The starting design was a nanobody directed at a helix-turn-helix protein from Pseudonocardiaceae. All structures and binding effects described here were inferred by computation, and none was measured.

Target sequence: MSQNLDEFAGNSAADADQARIDAEDCGRLIEVARTEKGWSRTHLAETAGVPETEVIAFEEGRTSPVEPMLSTLLQAMGHI

Starting design: QVQLQESGGGLVQAGGSLTLSCAVSGLTVSFFSMGWFRQAPGKEREFVAAITAIRGDTYYTDSVKGRFTISRDNAKNTVFLQMNSLKPEDTAVYYCAAQVVIRGRTIDQQDFYDYWGQGTQVTVSS

The two are predicted to dock like this:
Amino acid sequence: MSQNLDEFAGNSAADADQARIDAEDCGRLIEVARTEKGWSRTHLAETAGVPETEVIAFEEGRTSPVEPMLSTLLQAMGHI
Amino acid sequence: QVQLQESGGGLVQAGGSLTLSCAVSGLTVSFFSMGWFRQAPGKEREFVAAITAIRGDTYYTDSVKGRFTISRDNAKNTVFLQMNSLKPEDTAVYYCAAQVVIRGRTIDQQDFYDYWGQGTQVTVSS
């Protein structure tokens, strides 16, 4: 499923800004958790069973913060 | 298995203070947004307070601002609600809840919380 900025009538710039903030917050959460364990992005990706490019994009806030990626990464690190 | 267990409720006179605790197992509280909700007799459950994952920003419903404080102790994996200047209108069952996905616009919406405690009764007498 994909979502674009005009999917909701009224062209919500505030919703787009909030999505960016949420993505950055989720990415920072994963980076903090990963670095606390001393793990590389490669190790997290291998443990979680996802491509390293997806971990990089997620940590950099370039990925929509939709499930199940956040839960998958936290679970790989033992936080859930 | 994720478990949230509230405690610290009871009977208190108006103007008094009470501290609620939410002991959490099965998740690390600092990585989740945590919230308190309450349900008074005959009313729908309503948002009280929340603290965000990582940053720890706090949010409160208007009726409790300046009187209630949400906090967390990461070493104890526990969330607290300090309630001061209590009023009879604060009488309710108070619930602790956890939100897995960080969504800033839904911090006050119960439908976006994934895990819930069983609640603790707070009764404020006049």

Residues are numbered sequentially along each chain, without an antibody numbering scheme. In the binder's CDR1, T28 hydrogen-bonded to target H79, F31 lay against target L29, A33 and H79, and F32 covered target L74 and I80. In CDR2, I54 met target L29, and R55 formed a salt bridge with target D25. In CDR3, V101 rested on target E67, I102 on target C26 and L29, and Y115 on target I80. The same loop hydrogen-bonded to target D22 through the G104 backbone and paired R105 with target D15. Each change was made in the working design, meaning the best design up to that point.

## Design 1: I102T

The binder bearing I102T was predicted to hold the target about as well as the starting design, which was retained. Isoleucine had rested against target C26 and L29, whereas the smaller, polar threonine only grazed target D22. That hydrophobic contact therefore seemed dispensable.

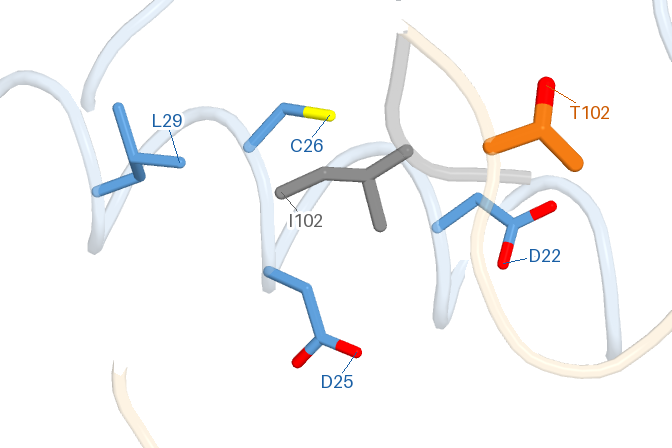
I102T near target D22, C26 and L29, with the old side chain in gray, the new one in orange and target residues in blue. Here and below, any dashes link polar atoms that lie close in one sampled model; the text follows the consensus of the predictions, so the two can differ.

## Design 2: L27N

With L27N in place, the modelled binder underperformed the working design. Leucine had only brushed target H79, yet the asparagine variant could not be placed reliably on the target. So light a contact did not explain the loss, although a polar side chain might have unsettled CDR1.

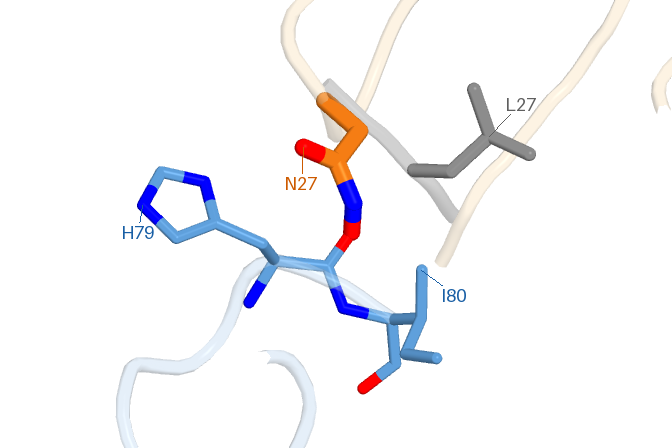
L27N beside target H79 and I80.

## Design 3: R105S

Against the working design, R105S was predicted to leave binding about the same, and it was not kept. Serine gave up the salt bridge to target D15 and barely reached target Q18, suggesting that the charge pair contributed little.

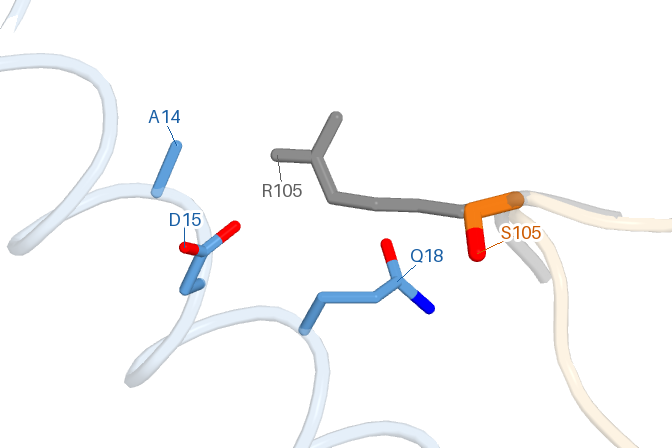
R105S with target A14, D15 and Q18.

## Design 4: F32L

The binder with F32L fell short of the working design in predicted binding. Phenylalanine had covered target L74 and I80, and with leucine no dependable binding arrangement emerged. Since leucine is also hydrophobic, this patch probably called for the ring's size or flat shape.

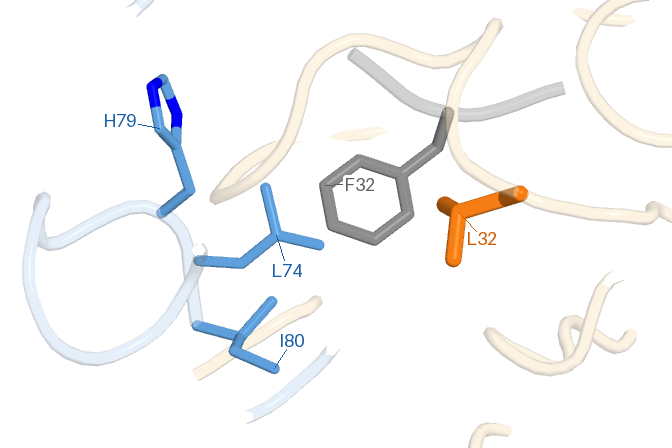
F32L with target L74, H79 and I80.

## Design 5: T28H

All told, the T28H variant was computed to bind more weakly than the working design. Threonine had lain against target H79, making a backbone-to-backbone hydrogen bond and a further hydrogen bond to it. Histidine left the binder's placement uncertain, perhaps because its ring was too bulky for this close pairing.

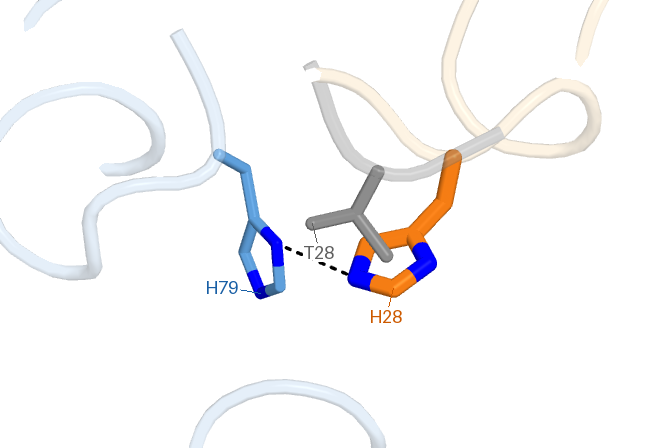
T28H next to target H79.

## Design 6: L27F

The binder bearing L27F was predicted to stick less well than the working design. Leucine's faint contact with target H79 gave way to a complex with no well-defined geometry. A larger aromatic residue had thus fared poorly, like the polar one, possibly through an effect on loop shape.

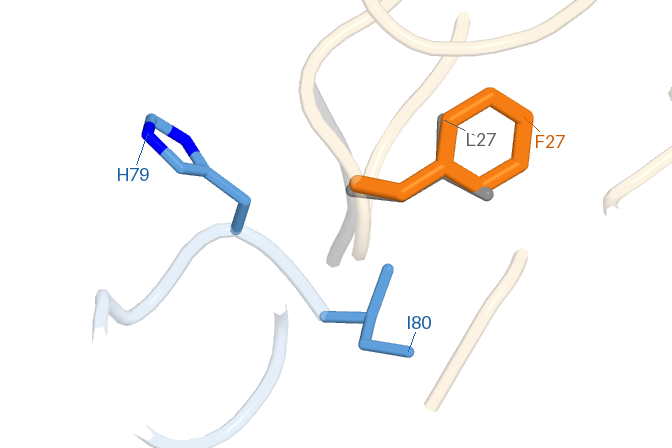
L27F alongside target H79 and I80.

## Design 7: S30R

With S30R in place, the binder was predicted to outbind the working design, and the change was carried forward. Serine had made no consistent contact, whereas arginine formed a salt bridge with target E36. Its long, positively charged side chain apparently reached an acidic helix residue that serine could not.

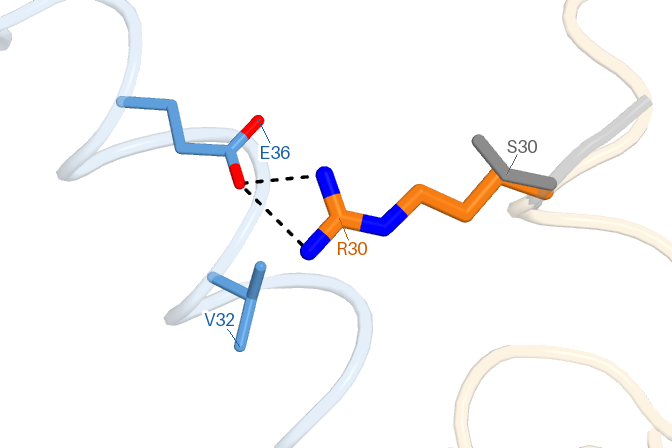
S30R with target V32 and E36.

## Design 8: I54T

Against the new working design, I54T left predicted binding essentially unchanged and was set aside. Isoleucine had leaned on target L29 and V32, while threonine only skimmed L29. Close hydrophobic contact from this CDR2 position seemed to add little.

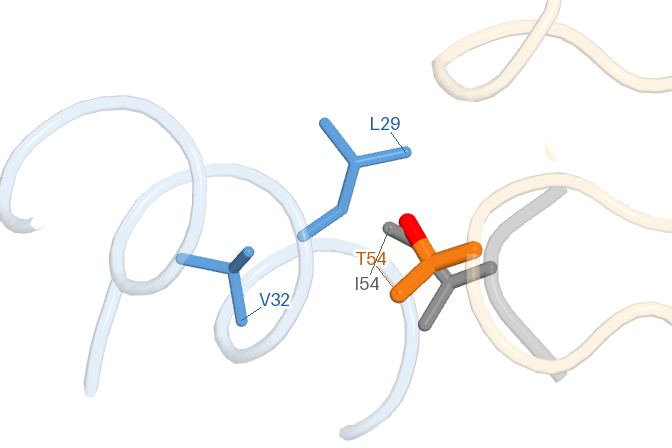
I54T near target L29 and V32.

## Design 9: L27A

The binder with L27A roughly matched the working design in predicted binding and was not adopted. Leucine by now rested on target I80, and alanine made only glancing contact with target H79 and I80. Binder F32 also lost its contact with target L74, as did binder Y115 with target I80. Leucine's bulk thus appeared unnecessary, although alanine, unlike asparagine and phenylalanine, was tried with binder R30 present.

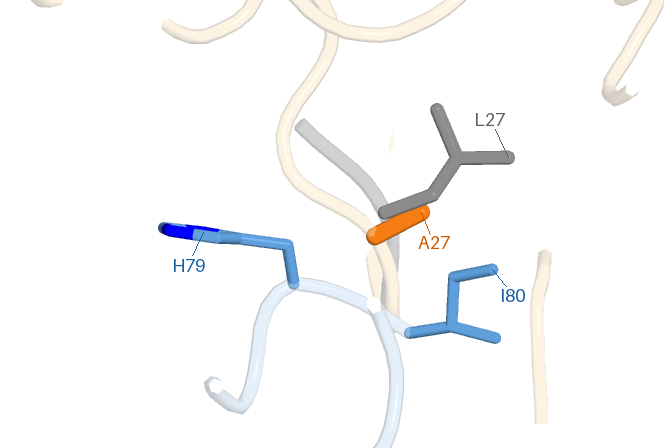
L27A with target H79 and I80.

## Design 10: V101G

Overall, the V101G variant was computed to bind more strongly, and it became the working design. Valine had pressed against target E67 and L70, whereas glycine only brushed target C26, L29 and L70. The neighbouring binder residue V100 took over the E67 and L70 contacts, while binder I102 lost target C26. Glycine's small size and flexibility may have let CDR3 settle more favorably.

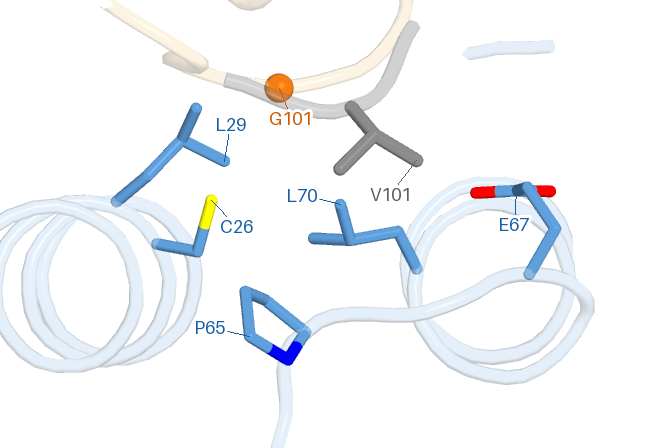
V101G among target C26, L29, E67 and L70.

## Design 11: F31L

The binder bearing F31L was predicted to hold the target far less well than the working design. Leucine kept the ring's contacts with target L29, A33 and H79 and added target L74, while binder L27 lost target I80. These contacts did not account for so large a drop, which hinted that aromatic shape mattered.

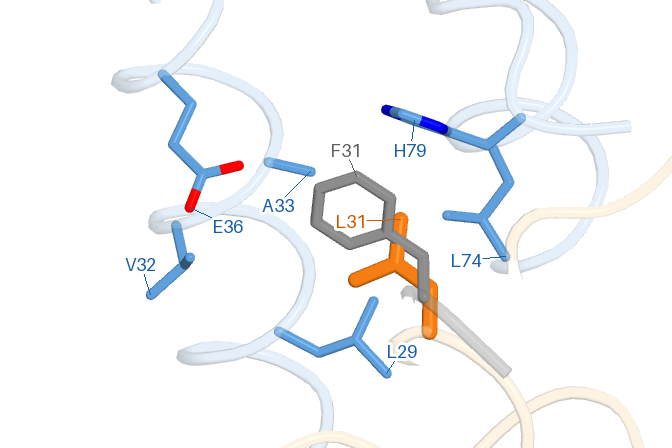
F31L among target L29, A33, L74 and H79.

## Design 12: R30S

With R30S in place, the modelled binder underperformed the working design. Restoring serine removed the salt bridge to target E36, and binder R105 exchanged its contacts with target D15 for a backbone hydrogen bond to target D22. As the D15 pairing had seemed dispensable, losing E36 was the likelier cause.

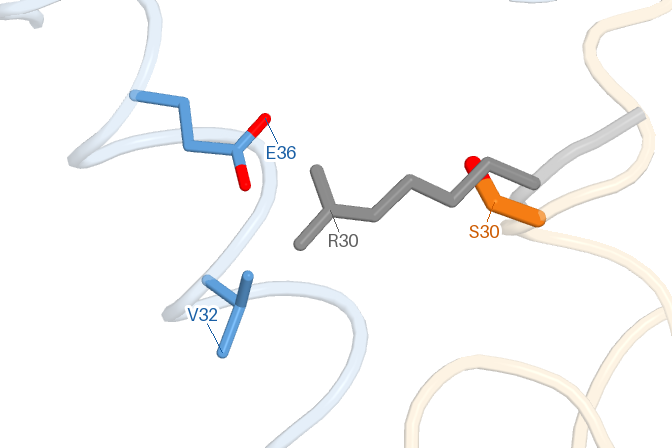
R30S near target V32 and E36.

## Design 13: R105I

Relative to the working design, R105I was predicted to make little difference, so arginine stayed. Isoleucine still lay against target D15 and Q18, with a backbone hydrogen bond to target D22 in place of the D15 salt bridge. As with serine, the positive charge appeared optional.

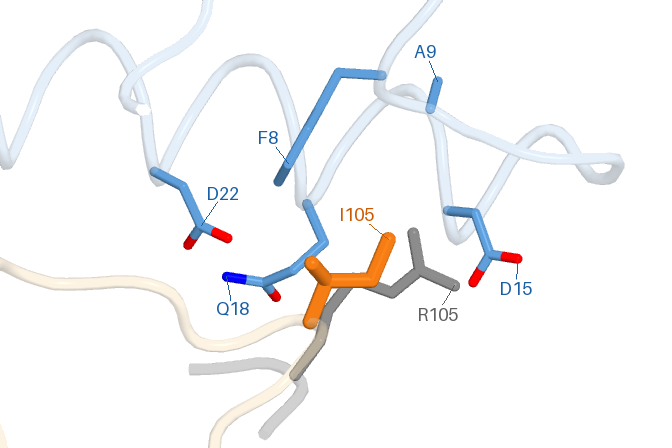
R105I with target D15, Q18 and D22.

## Design 14: T28I

The binder with T28I fell far below the working design in predicted binding. Isoleucine stayed against target H79 and preserved the backbone pairing, but lost the additional hydrogen bond. Binder R105 again traded its salt bridge for a backbone bond to target D22. Isoleucine is branched like threonine but lacks a hydroxyl, which suggested that this polar group mattered.

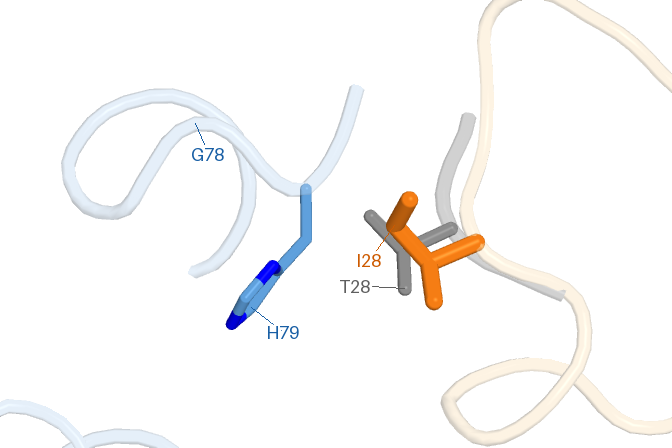
T28I beside target G78 and H79.

## Design 15: T28N

On balance, the T28N variant was computed to bind more weakly than the working design. Asparagine reproduced threonine's kinds of contact with target H79, while binder R105 shifted from target D15 to D22. The contacts offered no clear explanation. The milder loss than with isoleucine was consistent with a site sensitive to both hydrogen bonding and shape.

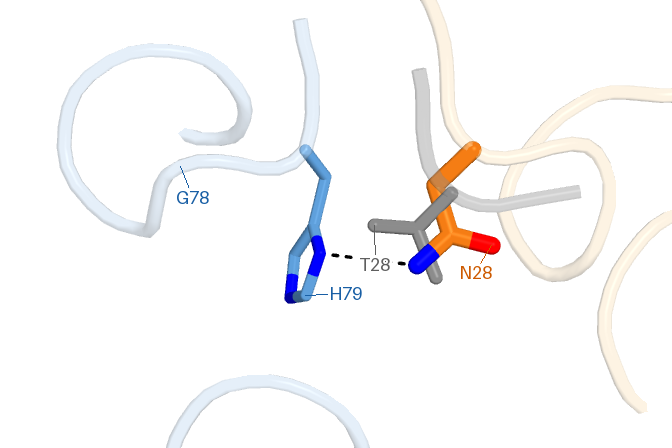
T28N with target G78 and H79.

## Design 16: F31Y

The binder bearing F31Y was predicted to stick better than the working design and replaced it. Tyrosine kept the ring against target A33 and H79, gave up target L29 and gained a hydrogen bond to target E36. That bond, presumably made by the new hydroxyl, seemed to outweigh the lost salt bridges from binder R55 and R105 to target D25 and D15, respectively.

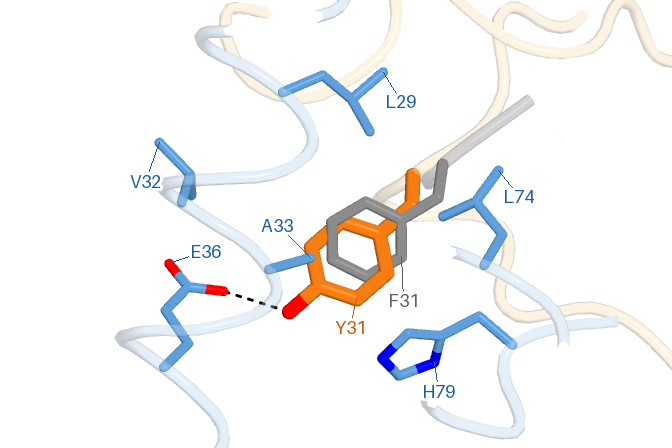
F31Y among target L29, A33, E36 and H79.

## Design 17: R30V

With R30V in place, the binder was expected to bind far more weakly than the working design. The short, uncharged valine lost the salt bridge to target E36 and found no lasting contact. Binder Y31 gained contact with target L29, and binder R55 recovered its bridge to target D25, but these apparently could not compensate.

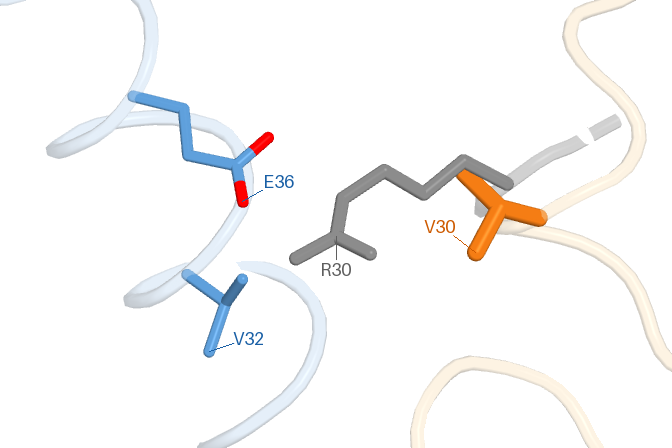
R30V beside target V32 and E36.

## Design 18: Y31R

Against the working design, Y31R was predicted to leave a far poorer binder. Tyrosine had rested on target A33 and H79 and hydrogen-bonded to target E36, whereas the arginine variant could not be positioned with confidence. A flexible, charged chain was probably a poor substitute for a ring on this partly hydrophobic surface.

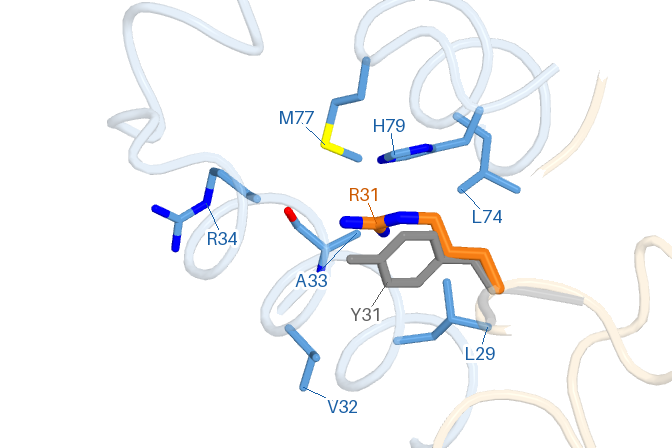
Y31R, laid onto the earlier design's pose, with target L29, A33, L74 and H79.

## The best design and the target's preferences

The best design combined S30R, F31Y and V101G. Its predicted binding was far better than that of the starting design, and its interface was modelled with confidence.

Final design: QVQLQESGGGLVQAGGSLTLSCAVSGLTVRYFSMGWFRQAPGKEREFVAAITAIRGDTYYTDSVKGRFTISRDNAKNTVFLQMNSLKPEDTAVYYCAAQVGIRGRTIDQQDFYDYWGQGTQVTVSS

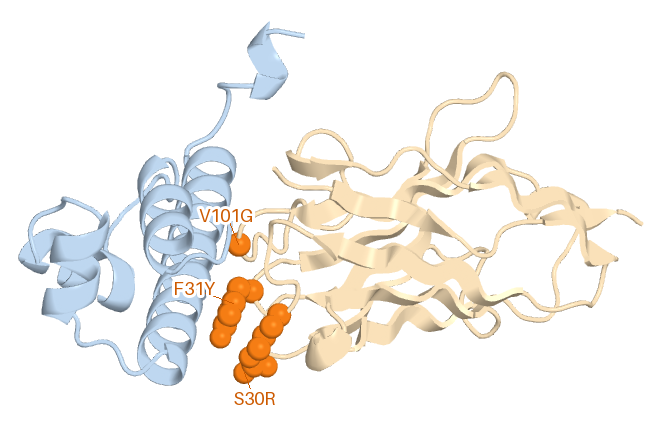
The whole final complex, with the target in pale blue, the binder in pale orange and the side chains that differ from the start as orange spheres.

The predictions favored a binder anchored by CDR1. They preferred a small hydrogen-bonding residue, T28, against target H79, and a long positive one, R30, opposite target E36. They also favored aromatic rings at binder positions 31 and 32, with Y31 covering target A33 and H79 while bonding to E36, and F32 covering target L74 and I80.

In CDR3, glycine was preferred to valine at position 101, with binder V100 resting on target L70. Binder R103 also bridged to target E67 in the final model, although its contribution was never tested. Binder positions 54, 102 and 105 tolerated the changes tried. The predictions argued against asparagine or phenylalanine at binder position 27, histidine, isoleucine or asparagine at 28, short uncharged residues at 30, and removal of the ring at 31 or 32.